# Nanobody substitutions against a Rhodococcus beta-sandwich protein

Our target was the LtfC/p132/Gp6 beta-sandwich domain-containing protein from Rhodococcus.

Target sequence: MSTNQIGLTPTECKLVLATGGDFQWTFRYDGGNYPAGSSLYFIVGEDQWDFTISGDTATIKIESAVADLVPTQTRFRLIFKETTTPTTETVIAYGTVTRVGR

Starting nanobody, numbered sequentially along the chain: QVKLQESGGGLVQPGGSLRLSCASSVPSSSIVRWGWYRQAPGKQRELVAGISRSGSTNYADSVKGRFTISRDDAKNTVFLQMNSLTTEDTAVYYCNALVLRDNRLRDYWGQGTQVTVSS

This is the structural model for those sequences.
Amino acid sequence: MSTNQIGLTPTECKLVLATGGDFQWTFRYDGGNYPAGSSLYFIVGEDQWDFTISGDTATIKIESAVADLVPTQTRFRLIFKETTTPTTETVIAYGTVTRVGR
Amino acid sequence: QVKLQESGGGLVQPGGSLRLSCASSVPSSSIVRWGWYRQAPGKQRELVAGISRSGSTNYADSVKGRFTISRDDAKNTVFLQMNSLTTEDTAVYYCNALVLRDNRLRDYWGQGTQVTVSS
Repeated sequence: MSTNQIGLTPTECKLVLATGGDFQWTFRYDGGNYPAGSSLYFIVGEDQWDFTISGDTATIKIESAVADLVPTQTRFRLIFKETTTPTTETVIAYGTVTRVGR
Repeated sequence: QVKLQESGGGLVQPGGSLRLSCASSVPSSSIVRWGWYRQAPGKQRELVAGISRSGSTNYADSVKGRFTISRDDAKNTVFLQMNSLTTEDTAVYYCNALVLRDNRLRDYWGQGTQVTVSS
């Protein structure tokens, strides 16, 4: 079993979902807190999965009942949104879902 | 250490053009977006233009049609072509890079380059 995770290279990668398990992930902001008003979220297929930002930490937990509904090869994007004028939305990772544990 | 170094600023007449450059010591593969910001005396720093790794761009309304952001990944460099300059474009222009490493995000800023538009 191989696992691709969102990491150092914000380019094409795999979002790994384990059948029966919750999806959990953490992104830190280095050098201080996340900018005020910023948000971090996945678009998985047509669904949006939001991180909760507190200080320098963004965390997400998606319950298995929701995550198990996502088919393998579903497209995803991870987006960082900043409240500049105009708003800046940056795709920091993208790719497809890889389901493990059938 | 990440370093961003701007160049290309200076004095120019209204209607003139300048091209700003910013080179990064960080490989472009780590930069998820570049930004150009500016700050005029007594004003808040504002976004001028941004370009993502995918090539998507955004511009402040005040510069649309006049300014173009572009990048050269092989040289780890971002550019801002500024045309049809007016005195309202006078500011210090800052290069910015949003870097993703080890599941951490961080903005890096250059020292700034002065652009002065006057007759």

Nobody measured binding here; every structure and outcome was a computed prediction.

## Design 1: R33E and L98F

R33E with L98F greatly weakened predicted binding. The binder's Arg33, in CDR1, had formed a salt bridge with target Glu82, while Leu98, in CDR3, rested against target Phe80. The variant had no reliable pose. Placing an acid near Glu82 may have hurt, but we could not separate the two substitutions.

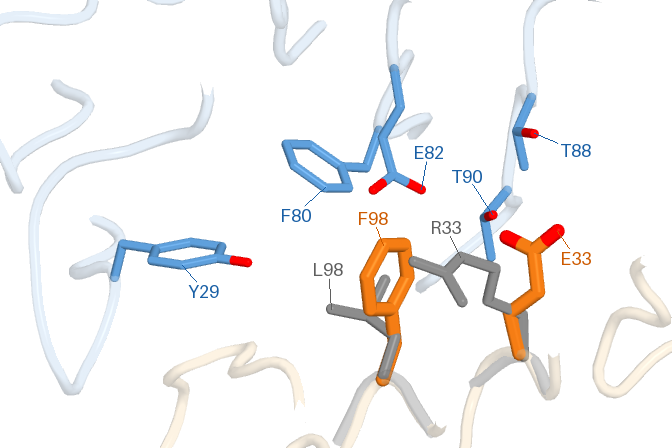
R33E and L98F laid onto the earlier pose near target Phe80 and Glu82, with old side chains gray, new ones orange and target residues blue. Only one of the repeated predictions is pictured each time, with dashes for its possible hydrogen bonds; a bond that most other predictions lack is treated as absent in the text.

## Design 2: L105A

The L105A variant's modelled grip was far looser than before. Leu105, in CDR3, had nestled among target Tyr29, Phe80 and Ile92, its backbone hydrogen-bonded to that of target Arg28 and Asp30. Alanine gave no dependable pose, presumably because a methyl group could not fill that hydrophobic space.

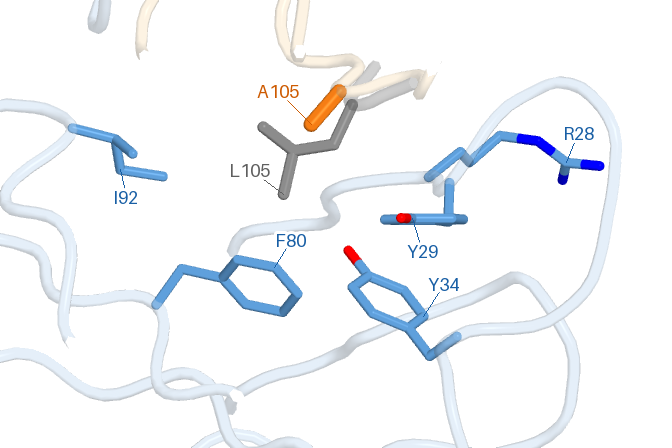
L105A among target Tyr29, Phe80 and Ile92.

## Design 3: D107R

With D107R, predicted binding went up. Asp107, in CDR3, had sat close to the similarly charged target Glu82. Arginine kept the hydrogen bond to target Tyr29 and took over the Glu82 salt bridge from the binder's Arg33. Relief of repulsion plausibly helped, and this became the current lead.

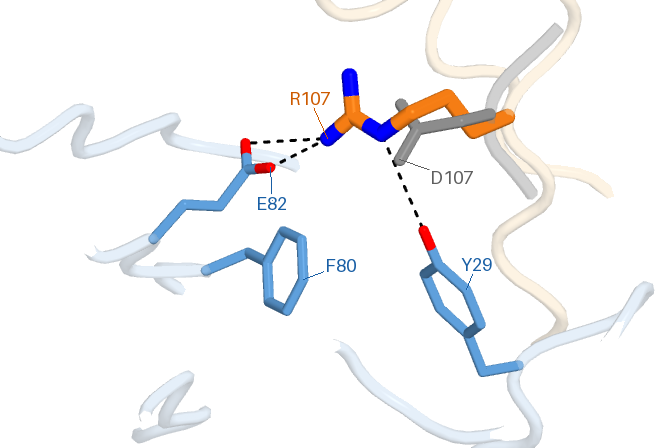
D107R beside target Tyr29 and Glu82.

## Design 4: R33Y and R107W

Modelled in complex, the R33Y and R107W variant seemed a much weaker binder, and its pose was uncertain. Arg33 had lain against target Thr88 and Thr90, and Arg107 had paired with target Glu82. With both replaced by aromatics, that acid probably lacked a partner.

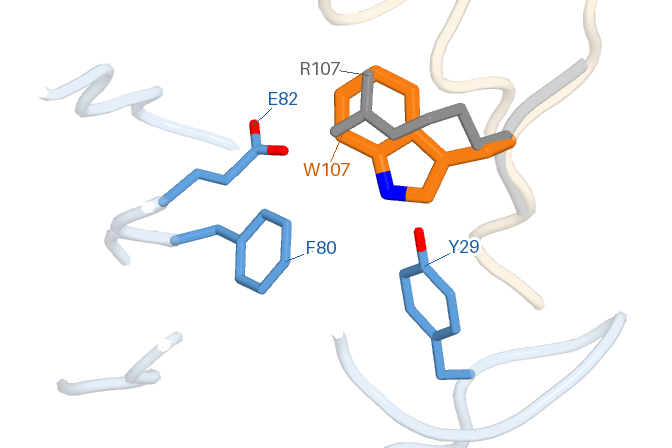
R107W laid onto the earlier pose near target Tyr29, Phe80 and Glu82.

## Design 5: S30D and N58S

For S30D with N58S, the prediction was impaired binding. Position 30, in CDR1, made no lasting contact either way. Asn58, in CDR2, had hydrogen-bonded to target Thr88, which the shorter serine only grazed. That lost bond was the visible suspect, though not an isolated one.

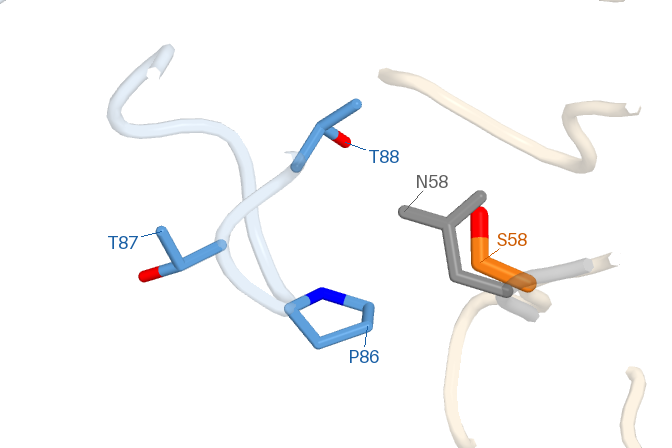
N58S near target Pro86, Thr87 and Thr88.

## Design 6: L98I and N103Q

With L98I and N103Q, the binder was expected to bind far less avidly. Locally, little was lost: Ile98 still met target Phe80, and Gln103, in CDR3, still lay on target Trp25 and Phe27. But the binder shifted, giving up contacts with target Thr11, Thr84 and Thr88, which may explain the drop.

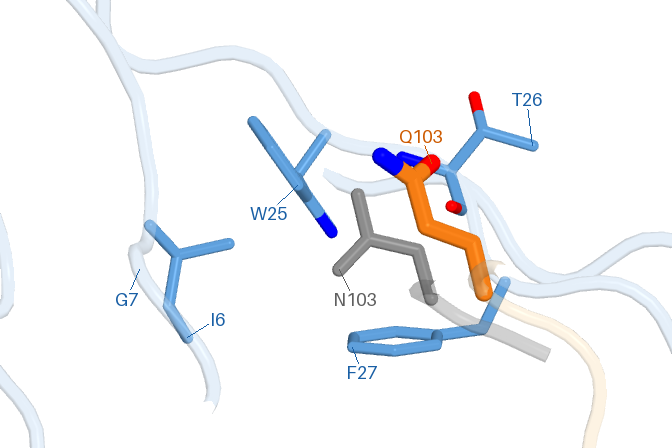
N103Q beside target Trp25 and Phe27.

## Design 7: S54F and N103R

S54F with N103R strengthened predicted binding. Ser54, in CDR2, had made no stable contact, whereas phenylalanine settled against target Pro10, Val91 and Tyr94, a hydrophobic patch suited to a ring. Arg103 kept asparagine's contacts and added a hydrogen bond to target Ser2. Either could have helped, and both entered the current lead.

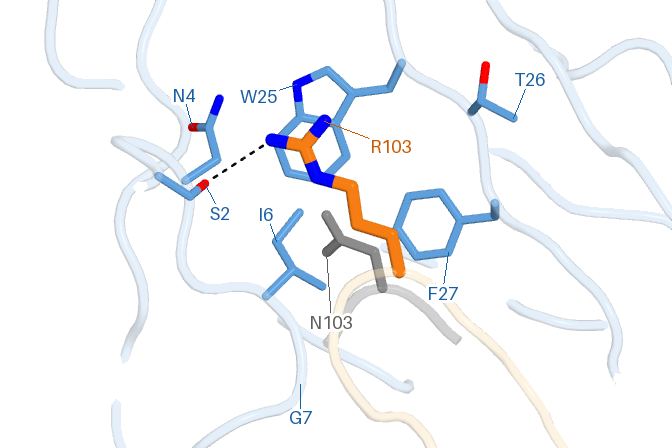
N103R near target Ser2, Trp25 and Phe27.

## Design 8: L98Y and R103K

The computed grip of the L98Y and R103K variant was far looser. Tyr98 added hydrogen bonds to target Tyr29 and Glu82, while Lys103 lost the one to target Ser2, and the binder's Arg33 lost its bond to target Thr90. These exchanges did not readily explain so large a fall.

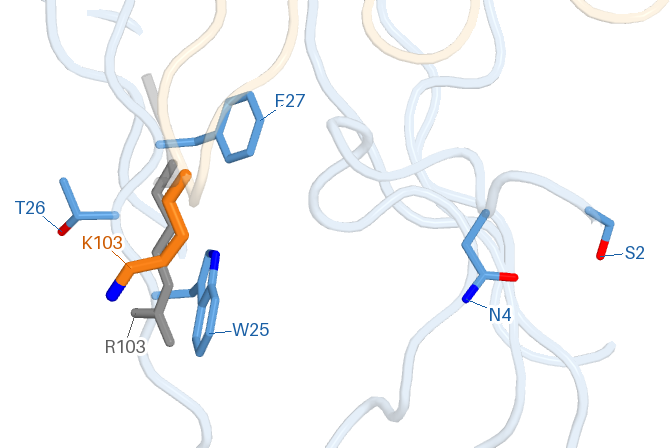
R103K near target Ser2, Trp25 and Phe27.

## Design 9: R33L and R103N

With R33L and R103N, predicted binding went down. Leu33 touched target Thr88 but no longer Thr90, Asn103 did not reach target Ser2, and the binder's Phe54 came off target Pro10. The arginines' long, polar reach may have mattered at either site.

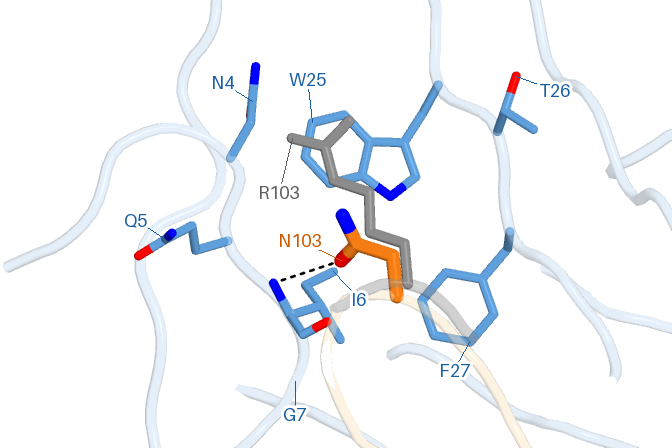
R103N beside target Trp25 and Phe27.

## Design 10: L100S and R107G

In the model, L100S with R107G looked like a much weaker binder, with no trustworthy pose. Leu100, in CDR3, had covered target Phe27 and Ile92, and Arg107 had bridged to target Glu82. Shrinking both probably sacrificed hydrophobic burial and charge pairing together.

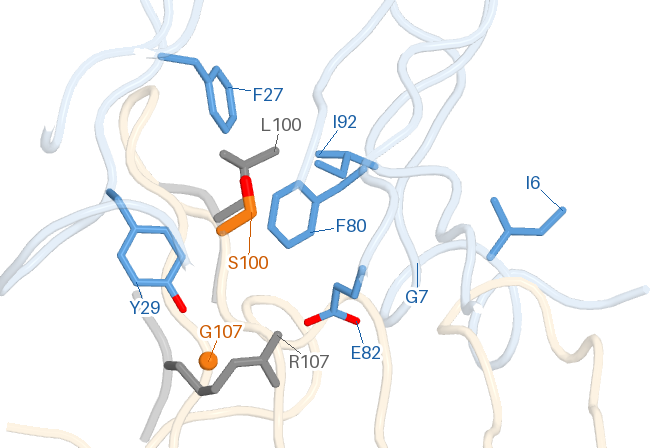
L100S and R107G near target Phe27, Glu82 and Ile92.

## Design 11: R104I

For R104I, the prediction was essentially unaltered binding. Arg104, in CDR3, had bridged to target Asp30 but also sat near the positive target Arg28. Isoleucine hardly touched either, and the binder's Arg106 picked up the bridge, perhaps compensating. The current lead kept Arg104.

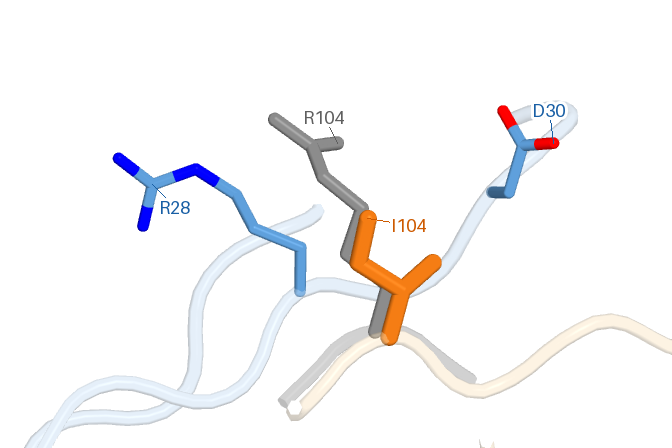
R104I beside target Arg28 and Asp30.

## Design 12: Y59R and L98F

With Y59R and L98F, the binder was expected to bind much as before. Position 59, in CDR2, lost only a glancing touch on target Pro86. Phe98 reached beyond target Phe80 to Thr90 and Ile92, but the pose moved, and the binder's Arg33 and Leu47 lost contacts. Gains and losses apparently balanced, and neither substitution was kept.

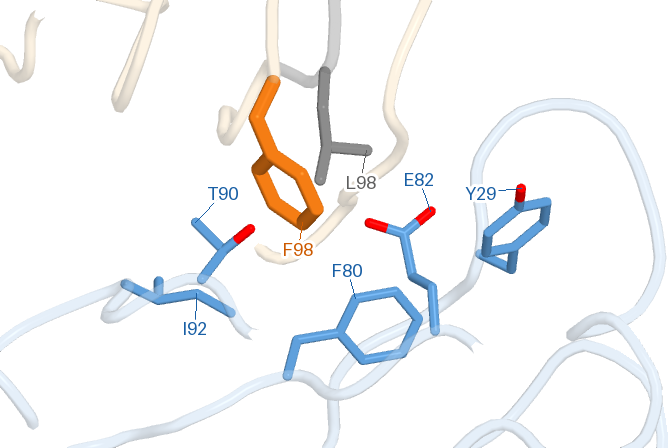
L98F among target Phe80, Thr90 and Ile92.

## Design 13: S30T and R107E

S30T with R107E strengthened predicted binding. Thr30 merely brushed target Pro10. Glu107 hydrogen-bonded to target Tyr29 and put a negative charge back near target Glu82, which sounds unfavorable. However, the binder's Arg33 resumed its salt bridge with Glu82, and Asn58 gained a bond to the backbone of target Thr87. So position 107 evidently did not have to be positive. Both substitutions joined the current lead.

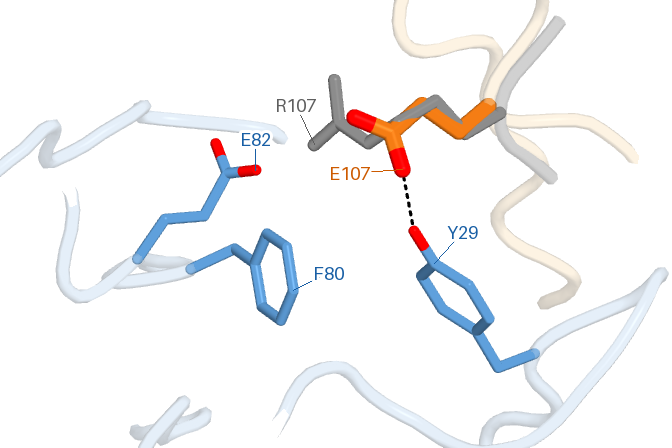
R107E beside target Tyr29 and Glu82.

## Design 14: R103G

The R103G variant's modelled grip was looser than before. Glycine lost arginine's packing on target Trp25 and Phe27, and its backbone bonded to target Gly7 instead of Arg28. A side chain here probably helped hold CDR3 along the target's strand.

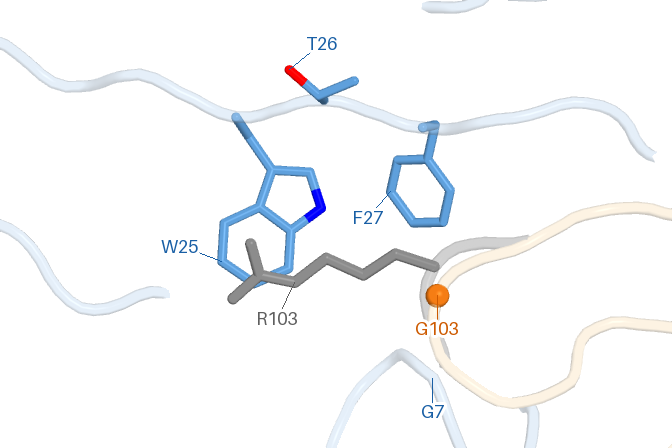
R103G near target Gly7, Trp25 and Phe27.

## Design 15: S29N

With S29N, predicted binding stayed put. This CDR1 position went from skimming target Thr9 and Pro10 to skimming Leu8, and the binder's Arg53 left Pro10. These contacts seemed peripheral, and the current lead retained serine.

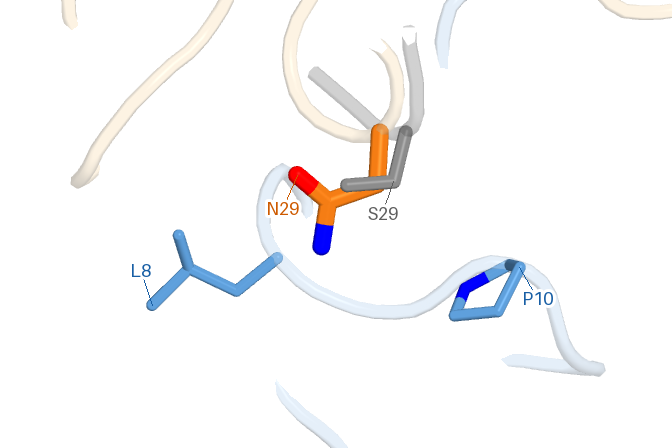
S29N near target Leu8 and Pro10.

## Design 16: S29F and L105W

Modelled on the target, the S29F and L105W variant appeared a far weaker binder. Phe29 scarcely met target Leu8. Trp105 extended to target Phe27, Tyr34 and Leu40, even hydrogen-bonding to Tyr34, but the binder's Val32, Arg53 and Asn58 each lost contact somewhere. Tryptophan may have been too bulky, though Phe29 could also have been responsible.

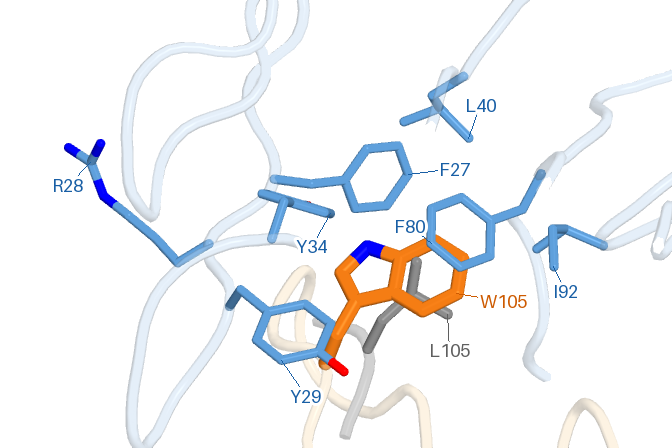
L105W among target Phe27, Tyr29, Tyr34, Leu40, Phe80 and Ile92.

## Design 17: V32I

For V32I, the prediction was impaired binding. Both side chains at this CDR1 position lay against target Thr90 and Ile92, so the contacts offered no explanation. Perhaps the extra carbon crowded a snug fit.

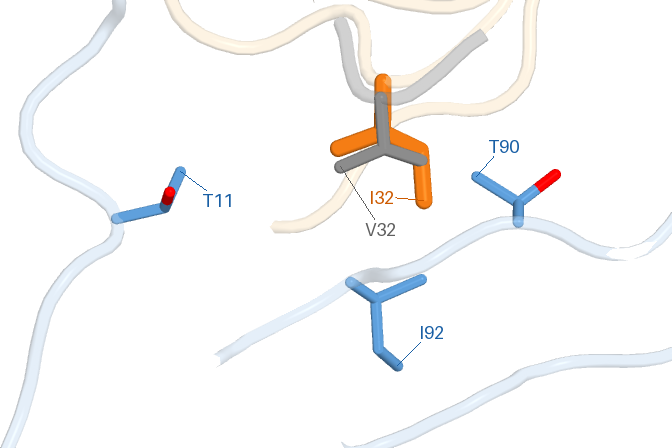
V32I beside target Thr90 and Ile92.

## Design 18: L105F

With L105F, the binder was expected to bind more avidly. Phenylalanine kept the backbone bonds and the packing on target Tyr29 and Ile92, and traded Phe80 for Phe27, Tyr34 and Leu40. Its ring probably filled this aromatic-lined pocket better than leucine did. This became the current lead.

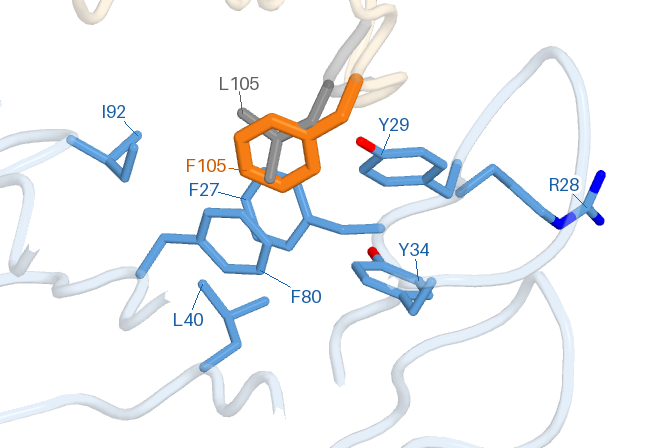
L105F among target Phe27, Tyr29, Tyr34, Leu40, Phe80 and Ile92.

## Design 19: N58S and R104D

N58S with R104D greatly weakened predicted binding and left the pose unresolved. Asn58 had hydrogen-bonded to target Thr87 and Thr88, and Arg104 had paired with target Asp30. Since isoleucine was tolerated at 104, repulsion from Asp30 or the loss of Asn58 seemed likelier causes than the absence of arginine.

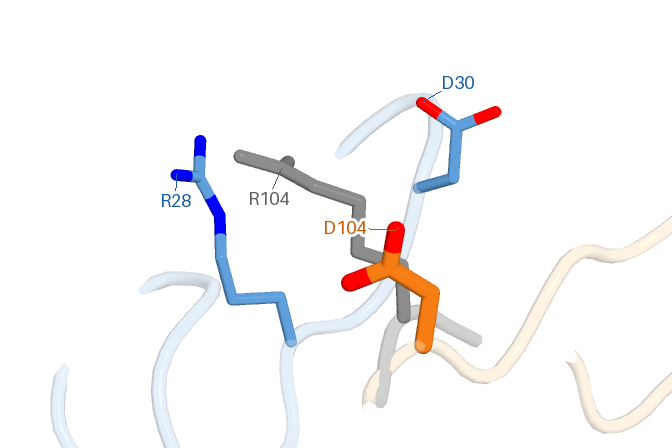
R104D beside target Arg28 and Asp30.

## What this target wants from a binder

The best design was Design 18, carrying S30T, S54F, N103R, L105F and D107E. It had a confidently modelled interface and was predicted to bind far better than the starting nanobody.

Final sequence: QVKLQESGGGLVQPGGSLRLSCASSVPSSTIVRWGWYRQAPGKQRELVAGISRFGSTNYADSVKGRFTISRDDAKNTVFLQMNSLTTEDTAVYYCNALVLRDRRFREYWGQGTQVTVSS

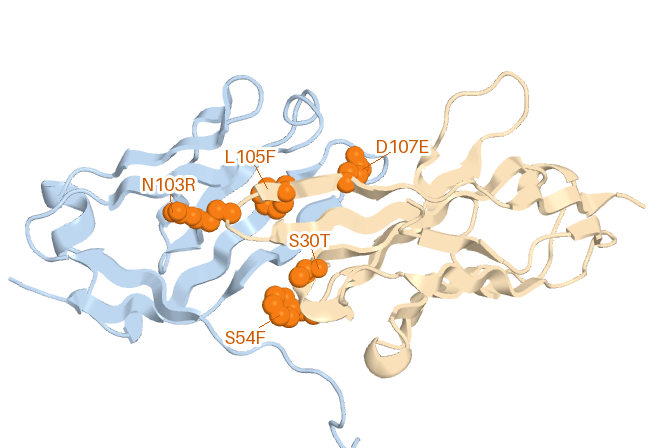
The final complex, with the target pale blue, the binder pale orange and side chains that differ from the start as orange spheres.

The predictions favored a CDR3 that paired its backbone with target Arg28 and Asp30 and buried hydrophobic side chains alongside. Position 105 did best with phenylalanine, supported by leucines at 98 and 100. Position 103 wanted a side chain to lay over target Trp25 and Phe27, with arginine in the best design.

Beyond CDR3, the favored binder had Val32 against target Ile92, Phe54 on the patch around target Val91, and Asn58 bonding to target Thr87 and Thr88. Its framework Tyr37 and Leu47 rested on target Thr84. Target Glu82 was paired with an arginine in every lead, finally the binder's Arg33, while Glu107 bonded to target Tyr29.

The predictions argued against alanine at 105, glycine at 103 and isoleucine at 32. Less certainly, since they came in pairs of substitutions, they discouraged replacing Arg33, shortening Asn58, shrinking Leu100, an acid at 104 and tryptophan at 105. Added contacts at one position did not guarantee a predicted gain, especially when the rest of the binder lost its footing.